The target is a Mut7-C RNAse domain-containing protein from a Poribacteria bacterium.

Target sequence: MLGASDPKFLADENVGKLGRWLRILGYDVAYQSPALDAQLALKALRENRIILTRDREFVERRMVERYLLLASQDPIEQLKQVIQTFHLKLDRNSFFTRCLDCNTAIESVPKAEVQSVVPDYVYRTQDQFHRCPTCNKLFWAGSHTTNFQDWLKRVNGT

Starting nanobody, numbered sequentially along the chain: QVQLVESGGGLVQTGGSLRLSCAASGRTSSIFAMGWFRQAPGKEREFVSSILGYSDRTFYANSVKGRFTISRDNAKNTVYLQMNSLKAEDTAVYYCAARTVPRPSNRKPSDYNYWGQGTQVTVSS

Folding the sequences together gives this model.
Amino acid sequence: MLGASDPKFLADENVGKLGRWLRILGYDVAYQSPALDAQLALKALRENRIILTRDREFVERRMVERYLLLASQDPIEQLKQVIQTFHLKLDRNSFFTRCLDCNTAIESVPKAEVQSVVPDYVYRTQDQFHRCPTCNKLFWAGSHTTNFQDWLKRVNGT
Amino acid sequence: QVQLVESGGGLVQTGGSLRLSCAASGRTSSIFAMGWFRQAPGKEREFVSSILGYSDRTFYANSVKGRFTISRDNAKNTVYLQMNSLKAEDTAVYYCAARTVPRPSNRKPSDYNYWGQGTQVTVSS
Repeated sequence: MLGASDPKFLADENVGKLGRWLRILGYDVAYQSPALDAQLALKALRENRIILTRDREFVERRMVERYLLLASQDPIEQLKQVIQTFHLKLDRNSFFTRCLDCNTAIESVPKAEVQSVVPDYVYRTQDQFHRCPTCNKLFWAGSHTTNFQDWLKRVNGT
Repeated sequence: QVQLVESGGGLVQTGGSLRLSCAASGRTSSIFAMGWFRQAPGKEREFVSSILGYSDRTFYANSVKGRFTISRDNAKNTVYLQMNSLKAEDTAVYYCAARTVPRPSNRKPSDYNYWGQGTQVTVSS
């Protein structure tokens, strides 16, 4: 599990998909849109977050301390750049531990409690379920994408 | 602006131990990594160890793995290098370095944009 000693990020609106993908890996990523650049810079400073953006003018602001300008418009290449630049852990125990929409830690839910609310084939094939305490959304392996393993291979490269 | 001050160098016998400290001041919240380099007379400055400013990841030169440990005290903005089982070839001036730009590389002197003045470590038999 990722903890207090792991980096936190703030994703600008121009890299929102990148932010959601970092949340899949278990990283704490703030995202606020719409928001003024000054509000985002202050939030990142106060919460000790690394700003992720493609906007050069944003990072030239005085309050911006740690940041990364993303070189590519392709979210996969953006994610590779973030992982490589910050030496991020790809810890399988941290995957799907954070809600994509709310950025909150998701909680284990007993399988028996979800039988009536998930598709039958999901219930028959999945052993572990989680719920976001903020938005009440359920999560299981593959609930975000059917090609997660292929996505993970593309992110890891080689 | 970041300023780095090393301390803890000195004379020690082979097999002995020494702990170096590097206190950072100024805009320390902008630091992505801090590290130690060393330079023996007539040689180029070489990488010893580094630690990231935003995580607990640490890196070591092969020649010091298992003998040296880098650590960080965030409350004091200080990085430490614990050097055990010292050898004559560890004799050098040790420099603290800091990087305030995002980069994947952290093992080259050119990766770091702030440097301390250095502290001498001498290992005698």

Every structure and every shift in binding here is computed from predicted interfaces rather than measured.

## Round 1: Ser29 and Arg99

Problem: The binder's Ser29, in CDR1, hydrogen-bonds to target Glu65, while Arg99, in CDR3, has no stable contact. What do Ser29 to Gly and Arg99 to Gln mean for target engagement?

Solution: Stronger engagement is predicted, and this becomes the parent sequence. Gly29 makes a backbone hydrogen bond to target Arg66, although the binder loses Arg27's salt bridge to Glu65 and Pro102's packing on target Leu68. Glycine's flexibility may let the loop settle, but neither change is tested alone.

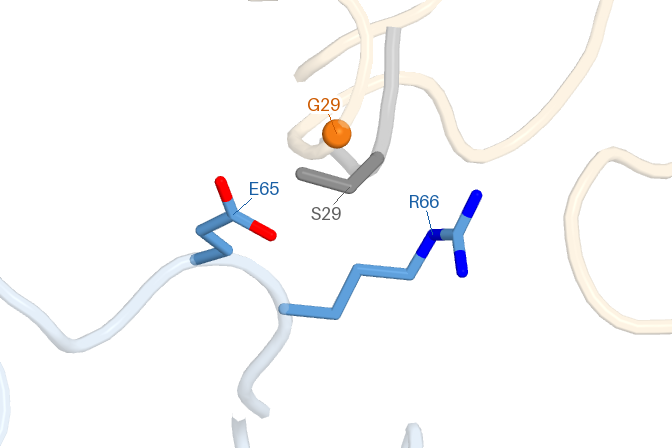
Ser29 to Gly, with the old side chain gray, the new residue orange, and target Glu65 and Arg66 blue. The close-ups each come from a single predicted structure, whose polar contacts are dashed; the text follows the consensus of the predictions, so the two can differ.

## Round 2: Arg57

Problem: In CDR2, Arg57 hydrogen-bonds to the backbone of target His87. Could you check whether Arg57 to Lys gives the target a stronger partner than the parent sequence?

Solution: No, the model predicts a far weaker one. Lysine rests against His87 without the hydrogen bond. Since the charge is preserved, arginine's reach or its guanidinium group probably matters.

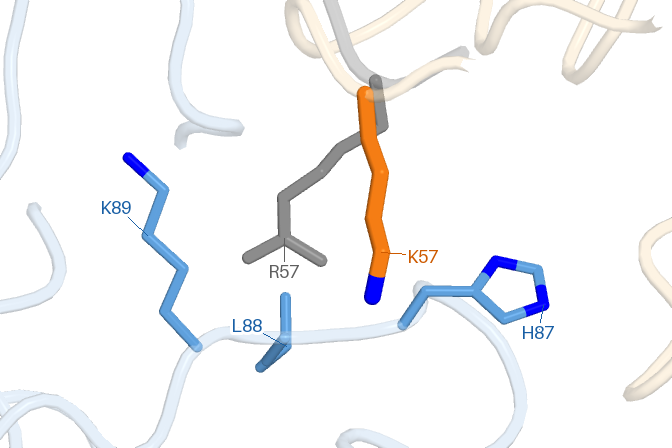
Arg57 to Lys beside target His87, Leu88 and Lys89.

## Round 3: Gly29 and Asp56

Problem: The binder's Gly29 has a backbone hydrogen bond to target Arg66, and Asp56, in CDR2, grazes target Ser5. With Gly29 to Ser and Asp56 to Gly, is the variant expected to keep, gain or lose binding?

Solution: It is expected to lose binding. Ser29 and Arg27 regain their bonds to target Glu65, and binder Pro104 meets target Gln84, but positions 29 and 31 lose their backbone bonds to Arg66. Together with round 1, this suggests glycine suits position 29 better, though both comparisons include another change.

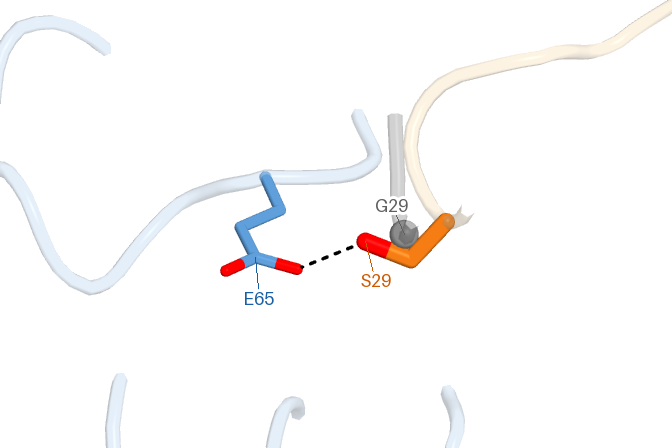
Gly29 to Ser beside target Glu65.

## Round 4: Tyr54 and Phe59

Problem: In CDR2, Tyr54 lies against target Pro7, Ile50 and Phe86 and hydrogen-bonds to the backbone of Thr85 and Phe86. Binder Phe59 rests on target His87. Does pairing Tyr54 to Ser with Phe59 to Leu help or hurt?

Solution: It hurts predicted binding badly, and the model finds no reliable placement for the binder. Removing both aromatic rings probably takes away too much nonpolar packing.

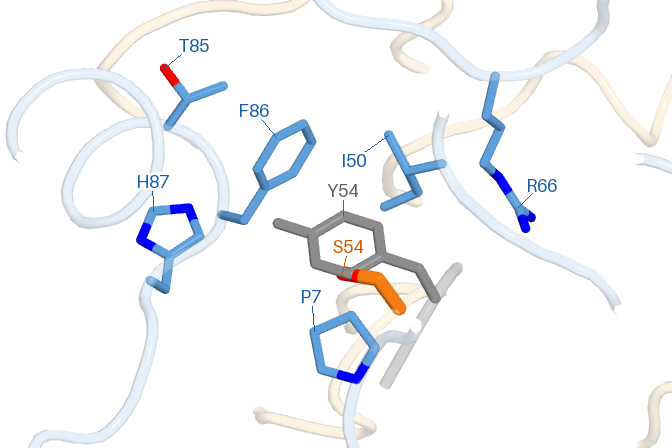
Tyr54 to Ser, overlaid on the parent pose, near target Pro7, Ile50 and Phe86.

## Round 5: Tyr54

Problem: Binder Tyr54 to Phe retains the ring that meets target Pro7, Ile50 and Phe86 and omits the hydroxyl. What is your call: keep, cut or indifferent?

Solution: Cut; computed binding worsens sharply, and the pose becomes uncertain. This change isolates the hydroxyl, whose hydrogen bonding to the target backbone plausibly holds the ring in place.

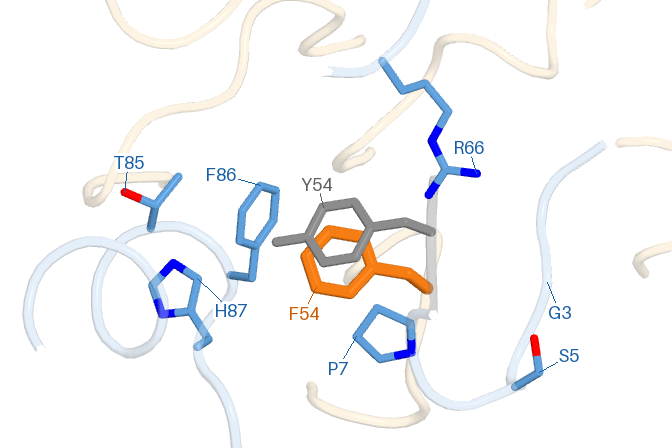
Tyr54 to Phe near target Pro7, Thr85, Phe86 and His87.

## Round 6: Leu52 and Phe59

Problem: Leu52 and Phe59, in CDR2, both lean on target His87. Should Leu52 to Glu with Phe59 to Tyr be considered a gain-of-binding variant?

Solution: No, it loses heavily in modelled binding and has no dependable pose. Burying a charge in leucine's place may be costly, or the added hydroxyl may crowd His87.

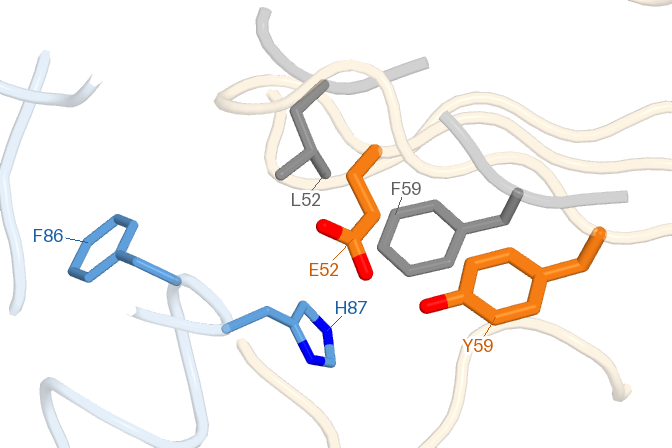
Leu52 to Glu and Phe59 to Tyr beside target Phe86 and His87.

## Round 7: Phe32 and Tyr54

Problem: Phe32, in CDR1, sits against target Arg66 and Phe86, next to the patch that binder Tyr54 covers. What do you predict for engagement after Phe32 to Ile and Tyr54 to Ser?

Solution: Engagement is predicted to be much weaker, with no trustworthy structure to inspect. Losing Tyr54 could be explanation enough, so we learn little about isoleucine at 32.

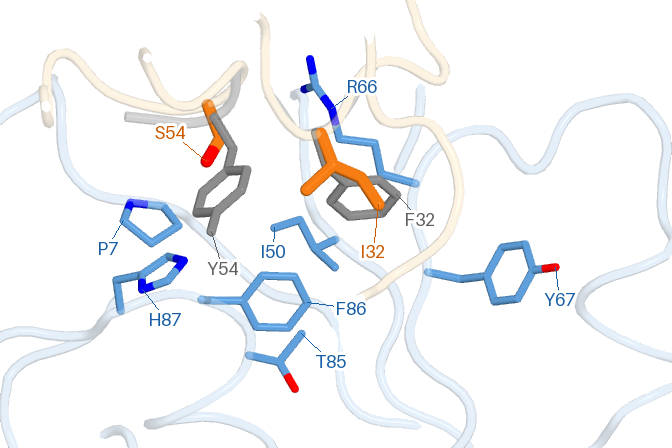
Tyr54 to Ser and Phe32 to Ile, overlaid on the parent pose, near target Ile50, Arg66 and Phe86.

## Round 8: Ile31 and Pro102

Problem: Ile31, in CDR1, makes a backbone hydrogen bond to target Arg66. Pro102, in CDR3, brushes target Tyr67, Leu68, Thr85 and Phe86. Would Ile31 to Leu with Pro102 to Thr give the target a stronger partner?

Solution: No, a far weaker one in the prediction, and its placement is unresolved. Proline's rigidity may shape CDR3, although the different branching at 31 could also matter.

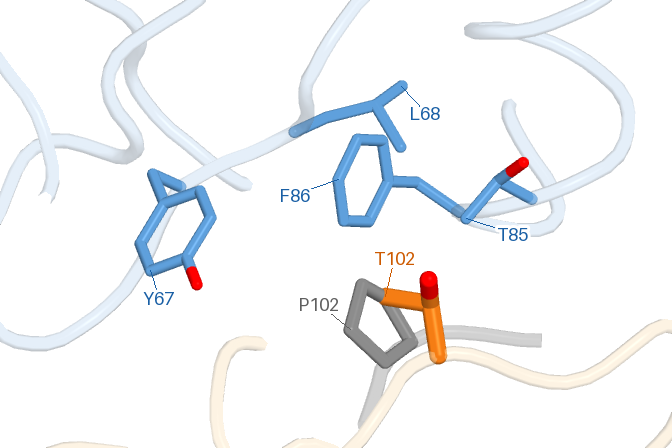
Pro102 to Thr, overlaid on the parent pose, near target Tyr67, Leu68, Thr85 and Phe86.

## Round 9: Arg57 and Arg103

Problem: Binder Arg57 bonds to the backbone of target His87, while Arg103, in CDR3, skims target Thr85 and His87. Should we expect Arg57 to Lys with Arg103 to Leu to keep, gain or lose binding?

Solution: A large loss is expected, and no convincing pose emerges. Lysine at 57 is damaging by itself in round 2, so the leucine need not be responsible.

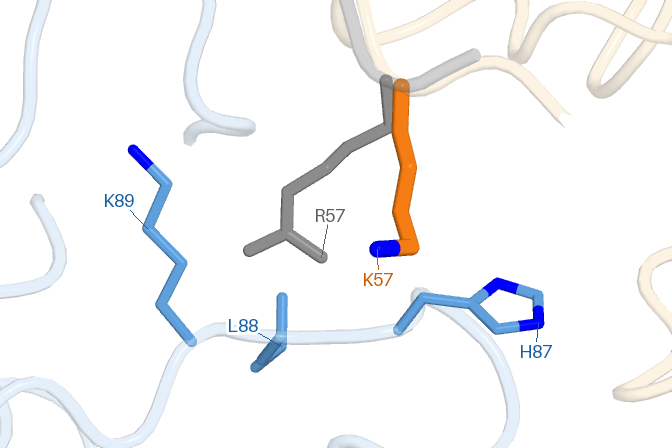
Arg57 to Lys near target His87, Leu88 and Lys89.

## Round 10: Gly29 and Tyr54

Problem: Binder Gly29 has its backbone bond to target Arg66, and Tyr54 covers target Pro7, Ile50 and Phe86. Do Gly29 to Gln and Tyr54 to Ala help or hurt?

Solution: They greatly hurt computed binding, leaving the new contacts unclear. Alanine supplies neither ring nor hydroxyl, which probably accounts for a loss whatever glutamine does.

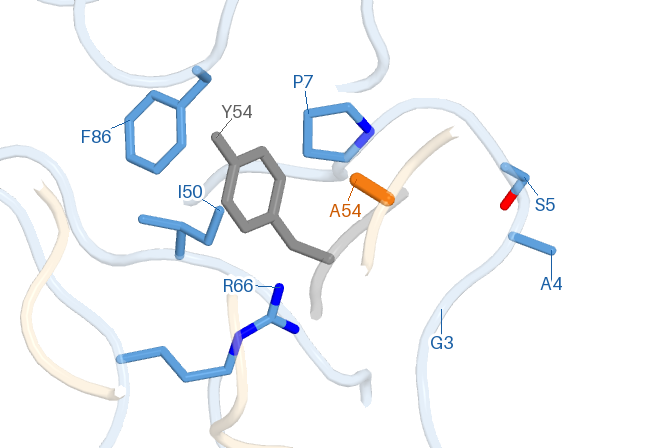
Tyr54 to Ala near target Pro7, Ile50 and Phe86.

## Round 11: Gly53 and Arg103

Problem: Gly53, in CDR2, makes a backbone hydrogen bond to target Arg66, and binder Arg103 lightly touches target Thr85 and His87. Keep, cut or indifferent on Gly53 to Ser with Arg103 to Lys?

Solution: Keep; predicted binding improves, and both changes enter the parent sequence. Ser53 hydrogen-bonds to Arg66, while Lys103 stays peripheral. Binder Pro102 now packs against target Thr85, and Pro104 against target Gln84 and Thr85, though Ile31 loses its bond to Arg66 and Tyr54 its bond to target Phe86. Serine's small polar side chain and a closer-fitting CDR3 may each contribute.

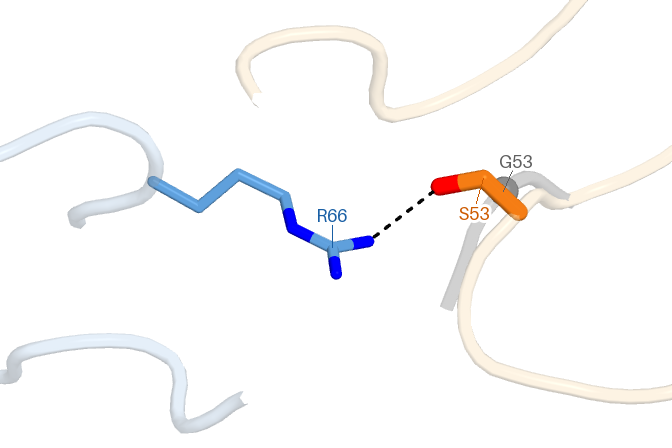
Gly53 to Ser beside target Arg66.

## Round 12: Tyr54 and Asp56

Problem: Still on its nonpolar patch, binder Tyr54 now hydrogen-bonds to target His87 and the Thr85 backbone, while Asp56 bonds to target Ser5. Does Tyr54 to Arg with Asp56 to Gln count as a gain-of-binding variant?

Solution: No, modelled binding falls steeply, and the binder cannot be placed with confidence. A flexible, charged arginine is probably a poor substitute for a ring against target Pro7, Ile50 and Phe86. The glutamine's share is unknown.

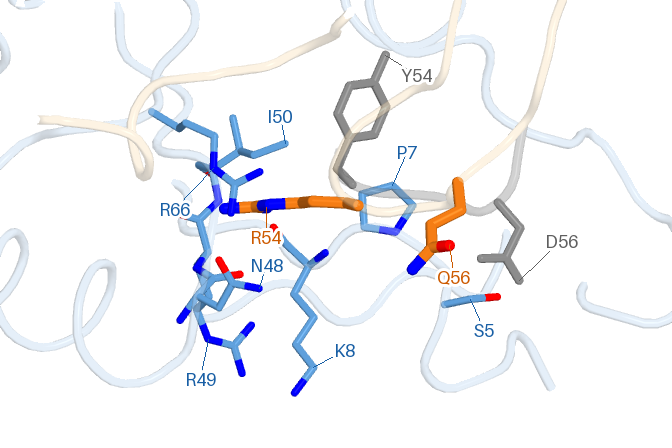
Tyr54 to Arg and Asp56 to Gln, overlaid on the parent pose, near target Ser5, Pro7 and Ile50.

## Round 13: Gly29 and Ser30

Problem: In CDR1, Gly29 and Ser30 now make only glancing contact with target Glu65 and Arg66. How will engagement respond to Gly29 to His and Ser30 to Tyr?

Solution: Far weaker engagement is predicted, without a reliable pose. Such light contacts do not explain the loss, but larger rings may crowd the loop or alter its turn.

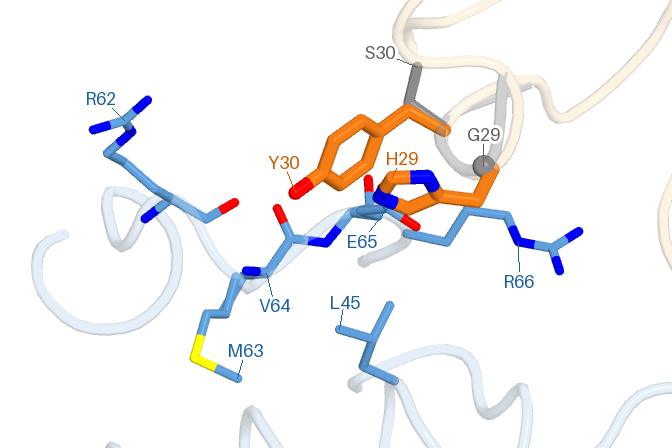
Ser30 to Tyr and Gly29 to His, overlaid on the parent pose, near target Val64, Glu65 and Arg66.

## Round 14: Asn106

Problem: Asn106, in CDR3, has a light contact with target His87. Can you tell whether Asn106 to Gln makes a stronger partner than the parent sequence?

Solution: Yes, it is predicted to be stronger, and the change is carried forward. Gln106 both hydrogen-bonds to His87 and packs against it, probably because the extra methylene brings the amide within reach. Binder Phe32 gains packing on target Tyr67 and Pro102 on target Leu68, while Arg57 gives up its bond to the His87 backbone.

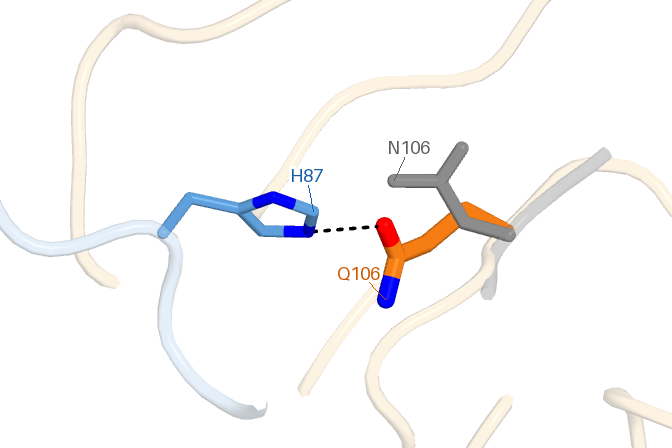
Asn106 to Gln beside target His87.

## Round 15: Asp56 and Pro102

Problem: Binder Asp56 rests on target Ser5, and Pro102 on target Leu68, Thr85 and Phe86. Would you expect Asp56 to Tyr with Pro102 to Arg to keep, gain or lose binding?

Solution: The model expects a severe loss and settles on no clear pose. As in round 8, replacing proline may unsettle CDR3, here also putting a charge against a largely nonpolar surface. The bulkier residue at 56 could contribute too.

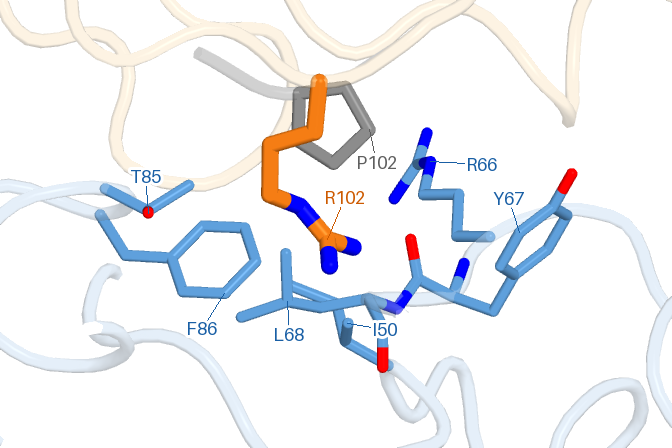
Pro102 to Arg, overlaid on the parent pose, near target Leu68, Thr85 and Phe86.

## Round 16: Ser55 and Pro104

Problem: Ser55, in CDR2, grazes target Ser5. Pro104, in CDR3, lies against target Gln84 and Thr85 and makes a backbone hydrogen bond to His87. Do Ser55 to Thr and Pro104 to Leu help or hurt?

Solution: They hurt predicted binding considerably, and the binder's position is uncertain. Proline may hold the backbone ready for His87, though its role cannot be separated from the change at 55.

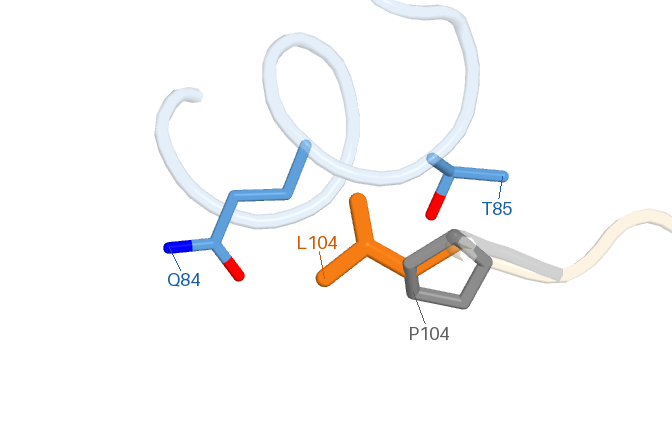
Pro104 to Leu, overlaid on the parent pose, beside target Gln84 and Thr85.

## Round 17: Ile31 and Lys103

Problem: Binder Ile31 only brushes target Arg66, as Lys103 does target Thr85. What is your call on Ile31 to Asp with Lys103 to Ser: keep, cut or indifferent?

Solution: Cut; computed binding is much worse. Asp31 makes a backbone hydrogen bond to Arg66, and binder Leu52 regains packing on target His87. However, the binder loses Arg27's bond to the target Val64 backbone, Phe32's packing on target Tyr67 and Pro102's on Thr85. These losses across CDR1 and CDR3 may outweigh the gains.

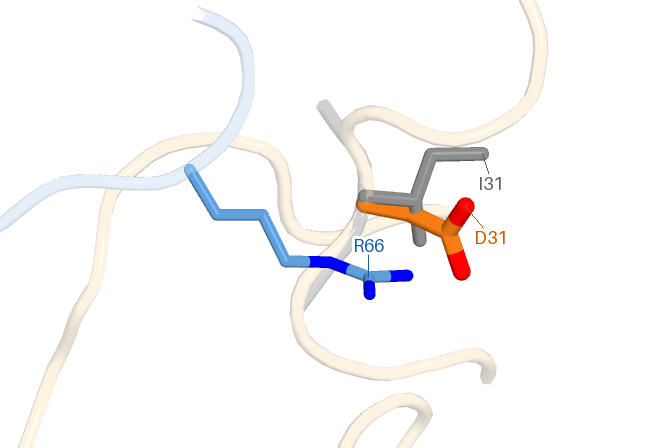
Ile31 to Asp beside target Arg66.

## What the predictions favor

The best design comes from round 14 and is predicted to bind far better than the start. It carries Ser29 to Gly, Gly53 to Ser, Arg99 to Gln, Arg103 to Lys and Asn106 to Gln.

Final sequence: QVQLVESGGGLVQTGGSLRLSCAASGRTGSIFAMGWFRQAPGKEREFVSSILSYSDRTFYANSVKGRFTISRDNAKNTVYLQMNSLKAEDTAVYYCAAQTVPKPSQRKPSDYNYWGQGTQVTVSS

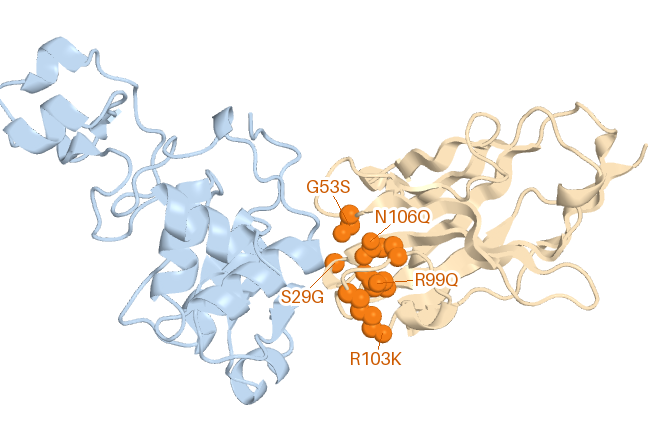
The final complex, with the target pale blue, the binder pale orange and the side chains that differ from the start as orange spheres.

The predictions favor a binder that surrounds target Phe86 with the rings of Phe32, Tyr54 and Pro102. Tyrosine at 54, which also covers target Pro7 and Ile50, has the firmest support: even phenylalanine fares far worse, although the final model shows tyrosine's packing without its earlier hydrogen bonds.

Around target His87, they favor glutamine over asparagine at binder position 106 and arginine over lysine at 57. Each is shown by a single change, though Arg57's bond is also absent from the final model. Binder Phe59 and Pro104 complete this site. Near target Arg66, small residues appear to suit the binder, with glycine at 29 and serine at 53.

The predictions argue against replacing Tyr54 and, less certainly because those changes come in pairs, against removing the prolines at 102 and 104, adding bulk at 29 and 30, or placing acidic side chains at 31 or 52.